Scientist: This site poses an awkward chemical problem. The target, a bacterial rubrerythrin diiron-binding domain-containing protein, offers greasy side chains such as Phe39, Leu86 and Leu144, but scatters charges of both signs among them: Arg35, Lys70, Arg75 and Arg81 against Glu43, Glu82 and Glu148. Where should a binder offer grease, and where charge? The target sequence is: MDIAKAIETAIQYETRVRDVYAQAAEKAVSPAAKRAMSFMAREEGYHVDYLESQKKKWAEEGVLDHQSLKTAAPRAETIQREVAKLEGHMKKEAPGEELEMLKRALEVEKETSEFYRSLVDQMEGDAKKLFSRFLEVEEGHLNLVQAEIDALQGMGMWFDCQEFHLEGE

Our baseline is a 67-residue helical minibinder: MSEILREKIQEVKDLAKKGDAEKAFDVARDLLRQNEEKLEEEGVSSEDIDFLVLVFLEYLFFGEAPQ

Structure prediction before any mutation:
């Protein structure tokens, strides 16, 4: 897949994900769900804007600036560790419809990650670095959305499974 | 670690202590945009990175700041 086509397709994926989060944020009643979905919609909007700038730069100059991509998504391990510290926090009531919206968002994020993984396997040089960065970002998004789902379901005593990992090692 | 980065991390700590959860979140979010690996390379401790993520998550999920 050529780089210009890859960027255009990435814009389509990020736009779809943005719209899923934005619609969910509009419908959300829970303040926690509205905050999380609004944050994700803004981050995906930034990704669309960034990719549109890279499409133009590629068309005009034949270069990509993969180092200019910035995102706030923490690593999965850090999310898991820090979420465990929040278990003593008072449980919030979990509305069922917002849970379904987050689960749909999770599925769209999975599709987006599969797309970026495919691109990373096909690409070299700066294009590979750019799409590898997006793959890392989308994996962070998956972990944030899963953590929000867990929080809405009342934190079900979910902890980092370090003890299970140590047993299996 | 740059003086600017050190001052921003201290700003997050100070805002969280004051209970300015949204402001603490905003600064922590901007710091986290560099990703954790780059923060480590710049000399930010794992404890401070974990605190930034905690501030970020606690506001996002609960609208509060950690003690």

Colleague: One caution first. Structures and verdicts alike are computed: a prediction model's judgement of the interface, not a bench measurement, sets every label.

Scientist: Take R29Y+R33A+F56L+L60K. On helix 2, Arg29 packs on the target's Phe39, and Arg33 pairs with its Glu43 while lying on Thr71 and Ala72. On helix 4, Phe56 covers Phe39, Pro74 and Leu144, and Leu60 sits on Ala36 and Phe39. Is this variant worth synthesizing for tighter binding?

Colleague: No, it is predicted to bind worse, so the baseline stays. Tyr29 gains hydrogen bonds to the target's Glu43 and Thr71, but Ala33 and Leu56 make only marginal contacts. Lost side-chain bulk is a plausible reason, though the four mutations can't be separated.

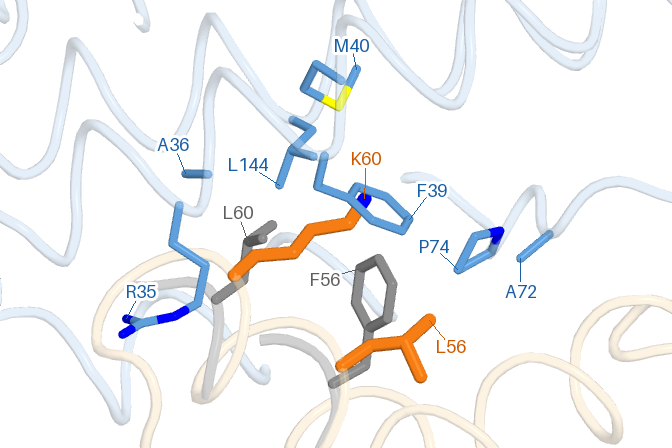
Close-up of L60K and F56L near target residues Arg35, Ala36, Phe39 and Leu144, with the old side chains gray, the new ones orange and the target's residues blue. Dashes in these pictures mark polar contacts in a single prediction; the text goes by what most predictions agree on, which may be fewer bonds.

Scientist: Next is R33N+D50L+L57I+G63L. Arg33 has the Glu43 salt bridge, Asp50 on helix 4 pairs with the target's Arg81, Leu57 packs on Glu82, and Gly63, in the tail loop, hardly meets Arg35. Is it worth pursuing?

Colleague: No, the prediction is far worse binding, and the baseline is unchanged. The model can't place this variant reliably, so there are no new contacts to read. R33N and D50L each remove a charge that had a partner on the target, which may contribute.

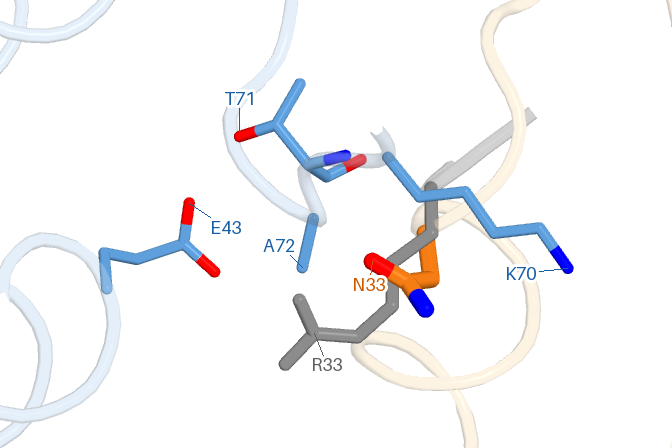
Close-up of R33N near target residues Glu43, Lys70, Thr71 and Ala72.

Scientist: Then L57R+F61Y, both on helix 4. Leu57 lies against the target's Glu82, and Phe61 against Ala147 and Glu148. Does this show enhanced affinity over the baseline?

Colleague: No, predicted affinity is strongly diminished, and we keep the baseline. Again the modelled placement is too uncertain to interpret. An arginine near Glu82 might even have looked attractive on charge alone, so I'd leave the cause open.

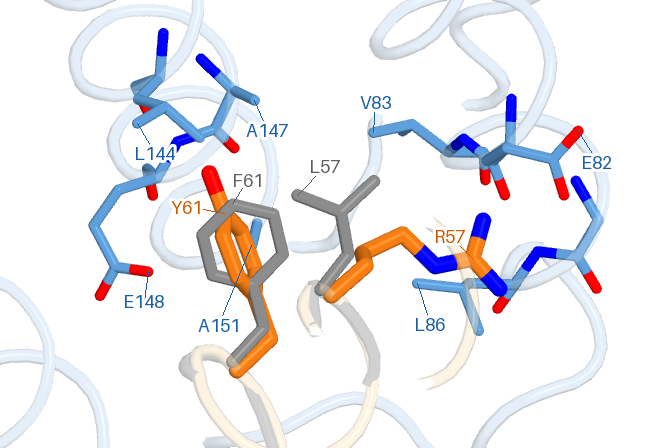
Close-up of F61Y and L57R, with the variant laid onto the earlier design's pose, near target residues Glu82, Leu86, Ala147 and Glu148.

Scientist: Now E36D+E64I. Glu36, on helix 3, forms a salt bridge with the target's Arg75 and hydrogen bonds to Thr78 and the Arg75 backbone. Glu64, in the tail loop, hydrogen-bonds to His89. Helps, hurts, or neutral?

Colleague: Hurts, by the prediction, so neither mutation is kept. The new pose isn't trustworthy. Still, Asp is shorter than Glu and may not span the same contacts, while Ile has no polar group to offer His89.

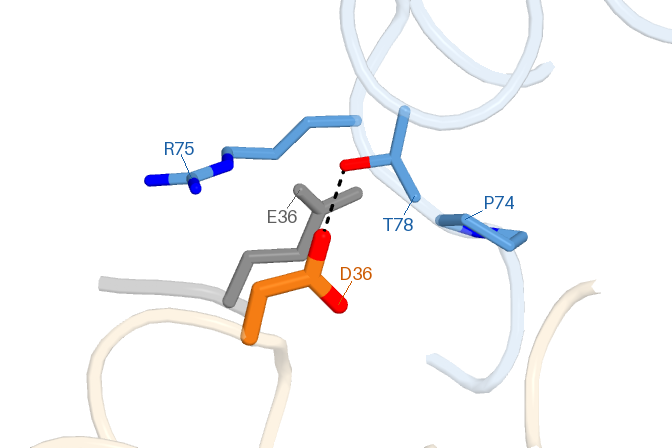
Close-up of E36D near target residues Pro74, Arg75 and Thr78.

Scientist: What about R29Q+R33W+E58M+F61L? Arg29 packs on the target's Phe39, Arg33 has its Glu43 salt bridge, Glu58 on helix 4 lies on Leu86, and Phe61 covers Ala147 and Glu148. Is this likely to strengthen binding?

Colleague: Yes, that's the prediction, and all four mutations enter the baseline. Trp33 gives up the salt bridge but spreads over the target's Tyr46, Lys70, Thr71 and Ala72. Gln29 adds Ala72, Met58 keeps Leu86, and Leu61 keeps Ala147 and Glu148. Broader apolar and aromatic contact probably outweighs the lost charge pair, but no single mutation earns the credit.

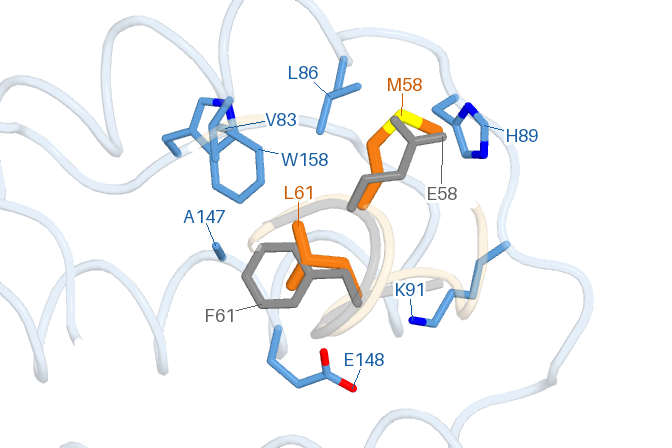
Close-up of F61L and E58M near target residues Leu86, Lys91, Ala147 and Glu148.

Scientist: On that new baseline, try D50N+F62R. Asp50 pairs with the target's Arg81 but also sits near Glu82. Phe62, late in helix 4, packs on Leu86, His89, Lys91 and Ala151. How is the favourability of binding affected?

Colleague: It goes down in the prediction, so the baseline holds. Asn50 keeps a hydrogen bond to Arg81 without the charge attraction. Arg62 leaves Phe62's four partners for Met90, and Glu64 loses His89. Trading an aromatic ring for a charge on this largely apolar patch is a likely cost.

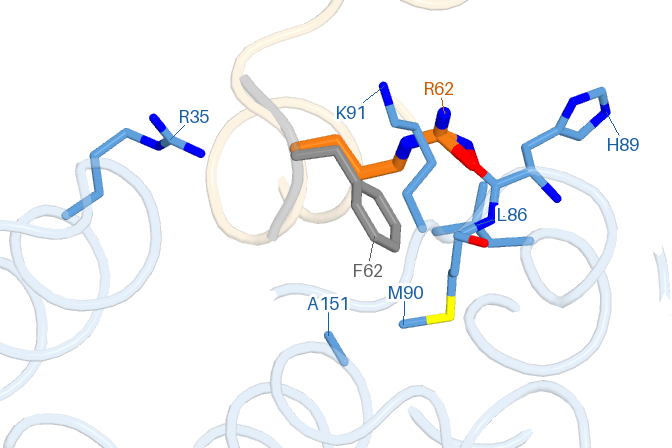
Close-up of F62R near target residues Leu86, His89, Met90 and Ala151.

Scientist: Next, L32H+E36L+Y59W+L60R. Leu32 on helix 2 packs on the target's Ala72, Glu36 holds Arg75 and Thr78, Tyr59 on helix 4 lies on Arg35, and Leu60 packs on Arg35, Ala36 and Phe39. Worth synthesizing?

Colleague: No, it is expected to bind far worse, and nothing carries over. The model gives no dependable pose. One plausible problem is that L60R sets a positive charge beside the target's Arg35, while E36L removes the negative partner of Arg75.

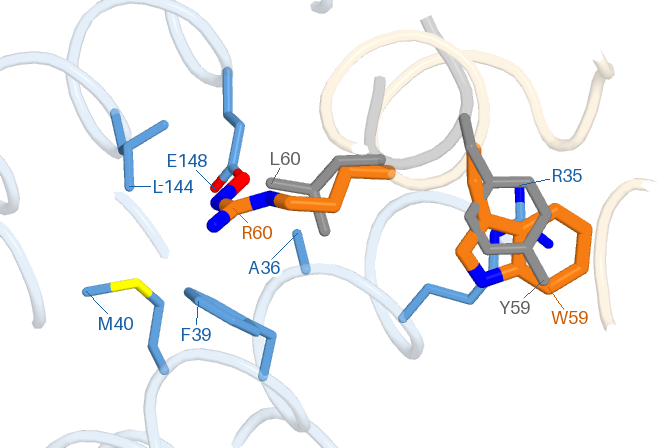
Close-up of L60R and Y59W near target residues Arg35, Ala36, Phe39 and Leu144.

Scientist: And N35D+E40D+L57M+L60A? Asn35, in a loop, grazes the target's Arg133. Glu40 on helix 3 pairs with Arg75, Leu57 packs on Ile79, Glu82 and Val83, and Leu60 on Arg35, Ala36 and Phe39. Worth pursuing?

Colleague: No, predicted binding is far worse, and the baseline stands. Asp35 does gain a salt bridge with Arg133. But Asp40 loses its target contact, Met57 shifts to Ile79 and Leu144, and Ala60 leaves little contact. The smaller side chain at 60 probably costs apolar packing, though its share can't be isolated.

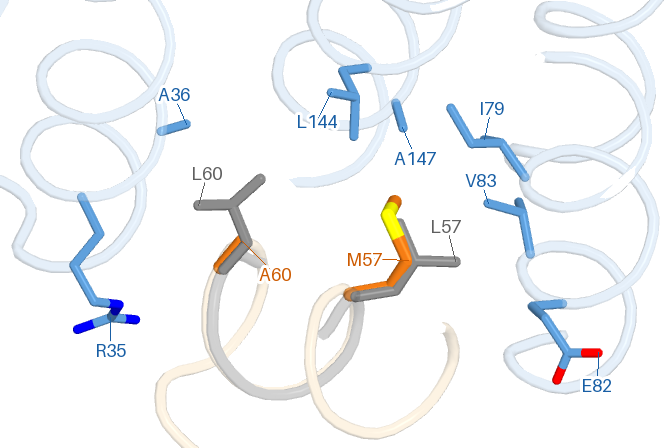
Close-up of L57M and L60A near target residues Ala36, Ile79, Glu82 and Leu144.

Scientist: A gentler-looking pair is F56I+L60V. Phe56 packs on the target's Phe39, Pro74 and Leu144, and Leu60 on Arg35, Ala36 and Phe39. Enhanced affinity over the baseline?

Colleague: No, markedly diminished in the prediction, so both are dropped. Ile56 only grazes Phe39, and Val60 keeps Ala36 and Phe39 but not Arg35. Both replacements are apolar, so the likely issue is size: less surface to fill the same space.

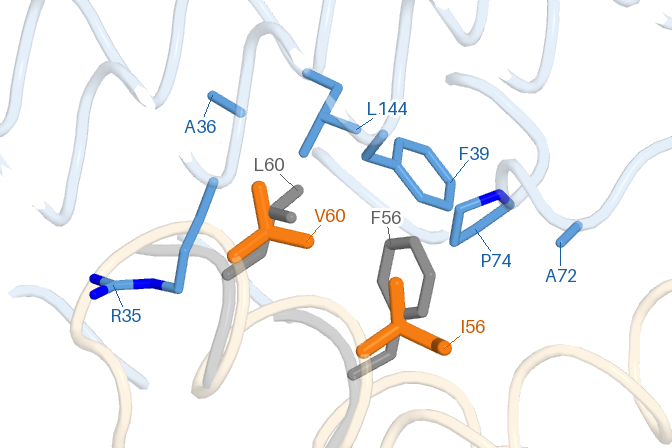
Close-up of L60V and F56I near target residues Ala36, Phe39, Pro74 and Leu144.

Scientist: Rate W33M+L61K: helps, hurts, or neutral? Trp33 covers the target's Tyr46, Lys70, Thr71 and Ala72, and Leu61 covers Ala147 and Glu148.

Colleague: Hurts, and badly, according to the model; the baseline remains. Met33 keeps all but Lys70. Lys61 wins a salt bridge with Glu148, yet Leu57, Leu60 and Phe62 each lose a contact nearby. The new charge pair apparently doesn't repay the lost apolar packing.

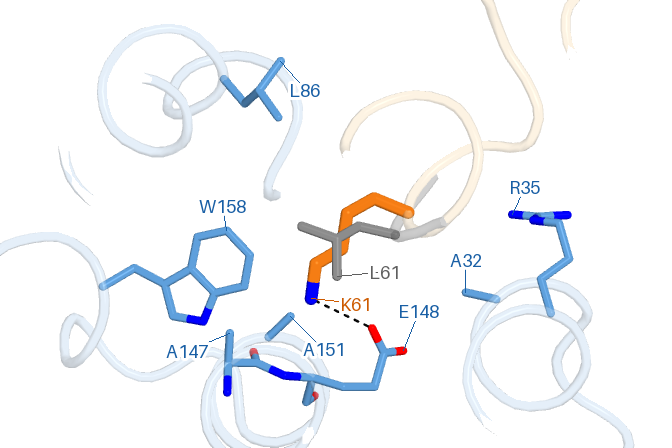
Close-up of L61K near target residues Arg35, Ala147, Glu148 and Ala151.

Scientist: Is Q29W+L32Y likely to strengthen binding? Both sit on helix 2: Gln29 packs on the target's Phe39 and Ala72, Leu32 on Ala72.

Colleague: No, it probably weakens it severely, so the baseline keeps Gln29 and Leu32. Trp29 adds Glu43 to its contacts and Tyr32 moves to Pro74, but the neighbouring Trp33 loses Tyr46, Thr71 and Ala72. Two bulky rings may be crowding out the one already there.

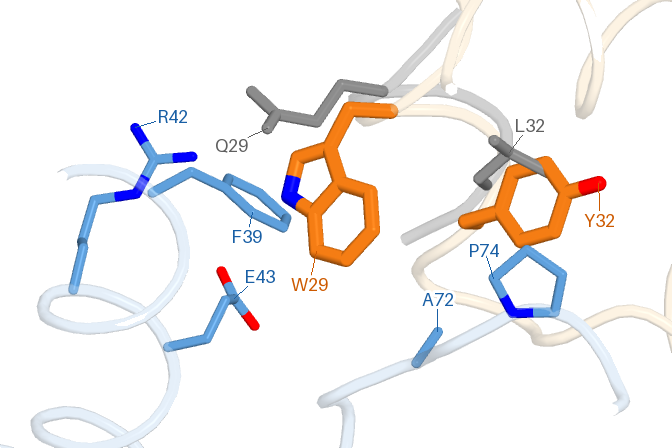
Close-up of Q29W and L32Y near target residues Phe39, Glu43, Ala72 and Pro74.

Scientist: Now E37K+L60E. Glu37 on helix 3 sits near the target's Glu136, a like charge, while Leu60 packs on Arg35, Ala36 and Phe39. What happens to the favourability of binding?

Colleague: It goes down sharply in the prediction, leaving the baseline as it was. Lys37 finds no steady partner, and Glu60 retains only Phe39. A charged group at 60 is poorly suited to Ala36 and Phe39, which probably matters even with Arg35 close by.

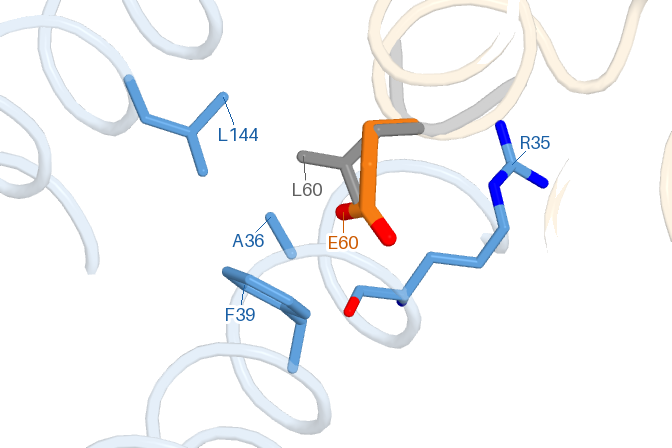
Close-up of L60E near target residues Arg35, Ala36, Phe39 and Leu144.

Scientist: N35D+E37V stays at the edge of the interface. Asn35 grazes the target's Arg133, and Glu37 faces Glu136. Worth synthesizing for tighter binding?

Colleague: Probably not; predicted binding looks unchanged, and the baseline isn't updated. Asp35 forms a salt bridge with Arg133, and Val37 removes the like-charge clash but barely meets Arg75. Charge changes at this margin seem to carry little weight, unless two opposing effects cancel.

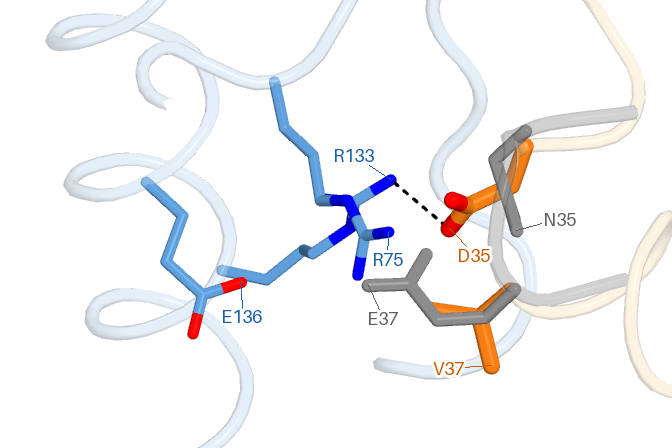
Close-up of N35D and E37V near target residues Arg75, Arg133 and Glu136.

Scientist: Consider Q29Y+D50N+V53N+E64Y. Gln29 packs on the target's Phe39 and Ala72, Asp50 pairs with Arg81, Val53 on helix 4 packs on Pro74, Thr78 and Glu82, and Glu64 hydrogen-bonds to His89. Worth pursuing?

Colleague: No, it is predicted to bind worse, and the baseline persists. Tyr29 keeps its partners, but Asn50 has only a hydrogen bond to Arg81, Asn53 loses Glu82, and Tyr64 loses His89. Glu36 also drops its hydrogen bonds to Thr78 and the Arg75 backbone. Fewer polar and charged pairings likely outweigh some new apolar contacts.

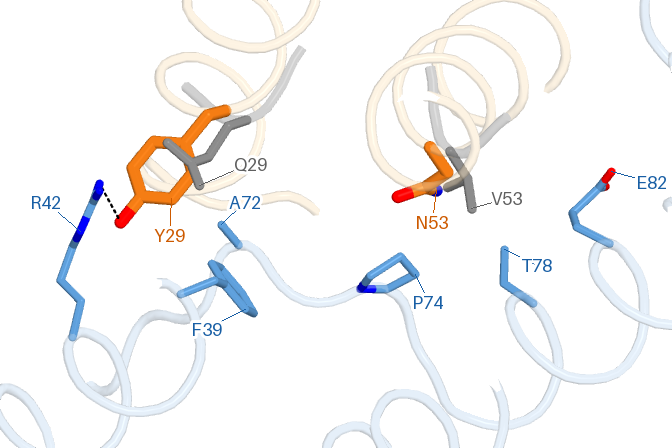
Close-up of Q29Y and V53N near target residues Phe39, Ala72, Thr78 and Glu82.

Scientist: L60F+F62W enlarges two helix 4 side chains. Leu60 packs on the target's Arg35, Ala36 and Phe39, and Phe62 on Leu86, His89, Lys91 and Ala151. Does affinity improve on the baseline?

Colleague: No, it is diminished in the prediction, so the smaller pair stays. Phe60 trades Arg35 for Leu144, and Trp62 loses Ala151. Most contacts survive, so they explain little; extra bulk may simply fit less well.

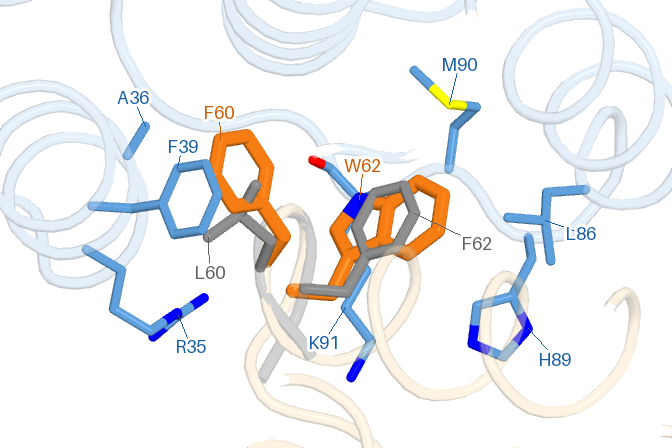
Close-up of F62W and L60F near target residues Ala36, Phe39, Leu86 and His89.

Scientist: Rate Q34E+N35G. Gln34, at the end of helix 2, barely reaches the target's Lys70, and the neighbouring Asn35 only grazes Arg133.

Colleague: Helps, by the prediction, and both mutations join the baseline. Glu34 now forms a salt bridge with Lys70, while Gly35 has no steady target contact. Opposite charges meeting is the likely gain, though the glycine's part isn't separated.

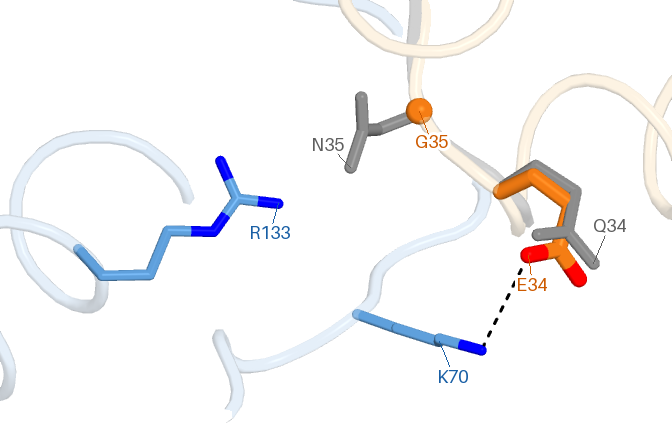
Close-up of Q34E and N35G near target residues Lys70 and Arg133.

Scientist: From there, is E40Y+D50E+L54I+L61P likely to strengthen binding? Glu40 pairs with the target's Arg75 and Asp50 with Arg81, while Leu54 on helix 4 packs on Leu86, and Leu61 on Ala147 and Glu148.

Colleague: No, it probably weakens it greatly, and the baseline is retained. The binder settles into a different pose: Tyr40 reaches Lys70 and Thr71, Glu50 lies on Ala72 and Pro74, Ile54 moves to Thr78, Ile79 and Glu82, and Pro61 lands on Ala32, Ala33 and Ala36. Proline tends to disrupt helices, which may contribute, but with everything shifted no position can be judged alone.

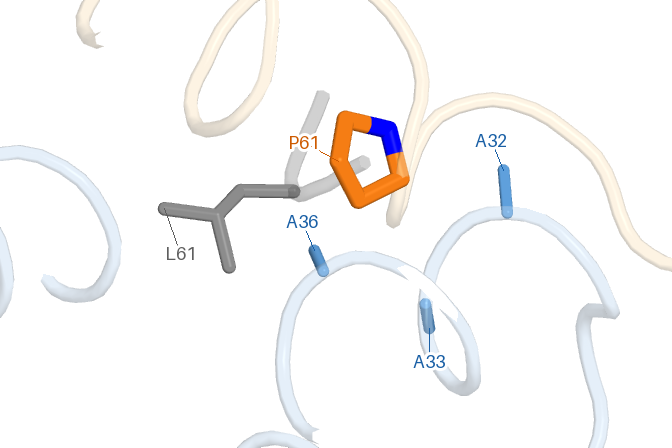
Close-up of L61P, with the old binder laid onto the new pose, near target residues Ala32, Ala33 and Ala36.

Scientist: And D50S+L54R? Asp50 pairs with the target's Arg81 beside the like-charged Glu82, and Leu54 packs on Leu86. How does favourability change?

Colleague: It is essentially unaffected in the prediction, so the baseline stays put. Ser50 swaps the Arg81 salt bridge for a hydrogen bond to Glu82, and Arg54 barely meets Glu82 and Leu86. Losing both an attraction and a repulsion at 50 may roughly balance.

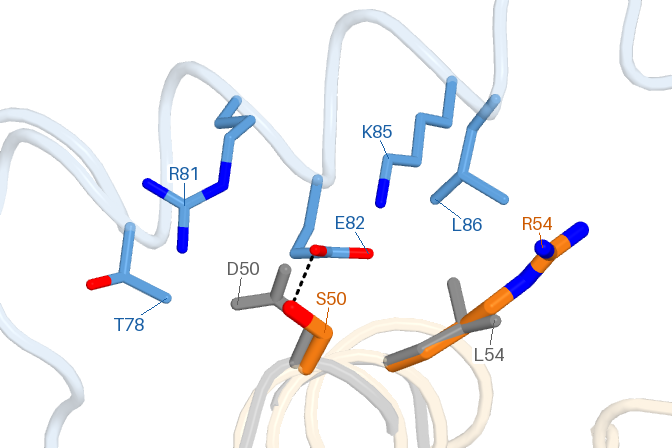
Close-up of D50S and L54R near target residues Arg81, Glu82 and Leu86.

Scientist: So which design leads overall?

Colleague: The baseline carrying R29Q+R33W+Q34E+N35G+E58M+F61L, predicted to be far better than the starting design. Its sequence is: MSEILREKIQEVKDLAKKGDAEKAFDVAQDLLWEGEEKLEEEGVSSEDIDFLVLVFLMYLLFGEAPQ

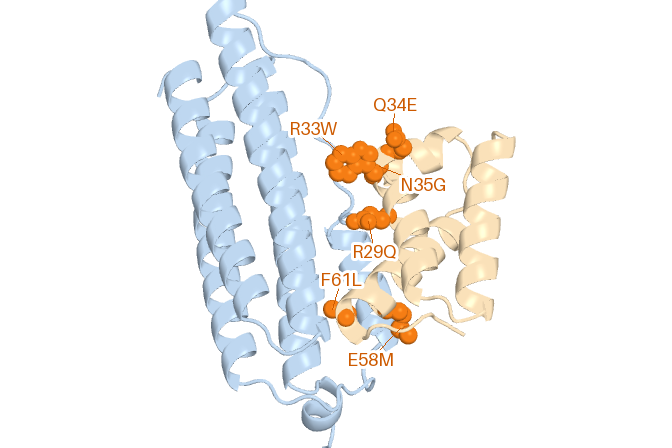
The whole final complex, with the target pale blue, the binder pale orange and the side chains that differ from the start shown as orange spheres.

Scientist: What does this target want from a binder, then?

Colleague: The predictions favor an apolar core on helix 4. Leu60 belongs over the target's Ala36 and Phe39: charged, smaller and larger replacements all come with losses, though always alongside other mutations. Phe56 and Leu57 look similarly hard to replace, even with other apolar residues. Leu61 suits Ala147 and Glu148, and Phe62 looks better than Arg or Trp.

On helix 2, the predictions favor broad, flat Trp33 across Tyr46, Lys70, Thr71 and Ala72, with modest Gln29 and Leu32 beside it.

Scientist: And the charges?

Colleague: They favor acids facing the target's basic residues: Glu34 for Lys70, and Glu36 and Glu40 for Arg75. Shortening either of the last two to Asp appears only in losing variants. Glu64 seems useful for His89. Asp50 is less clear: Asn and Leu accompany losses, but Ser, paired with L54R, is neutral. Positions 35 and 37 look more permissive.

What to avoid is charge placed on the apolar patch, small side chains where Phe56 and Leu60 fill space, and extra rings crowding Trp33. A new salt bridge doesn't reliably pay for lost packing. Most of these mutations were modelled in combination, so treat each lesson as a lead to test singly.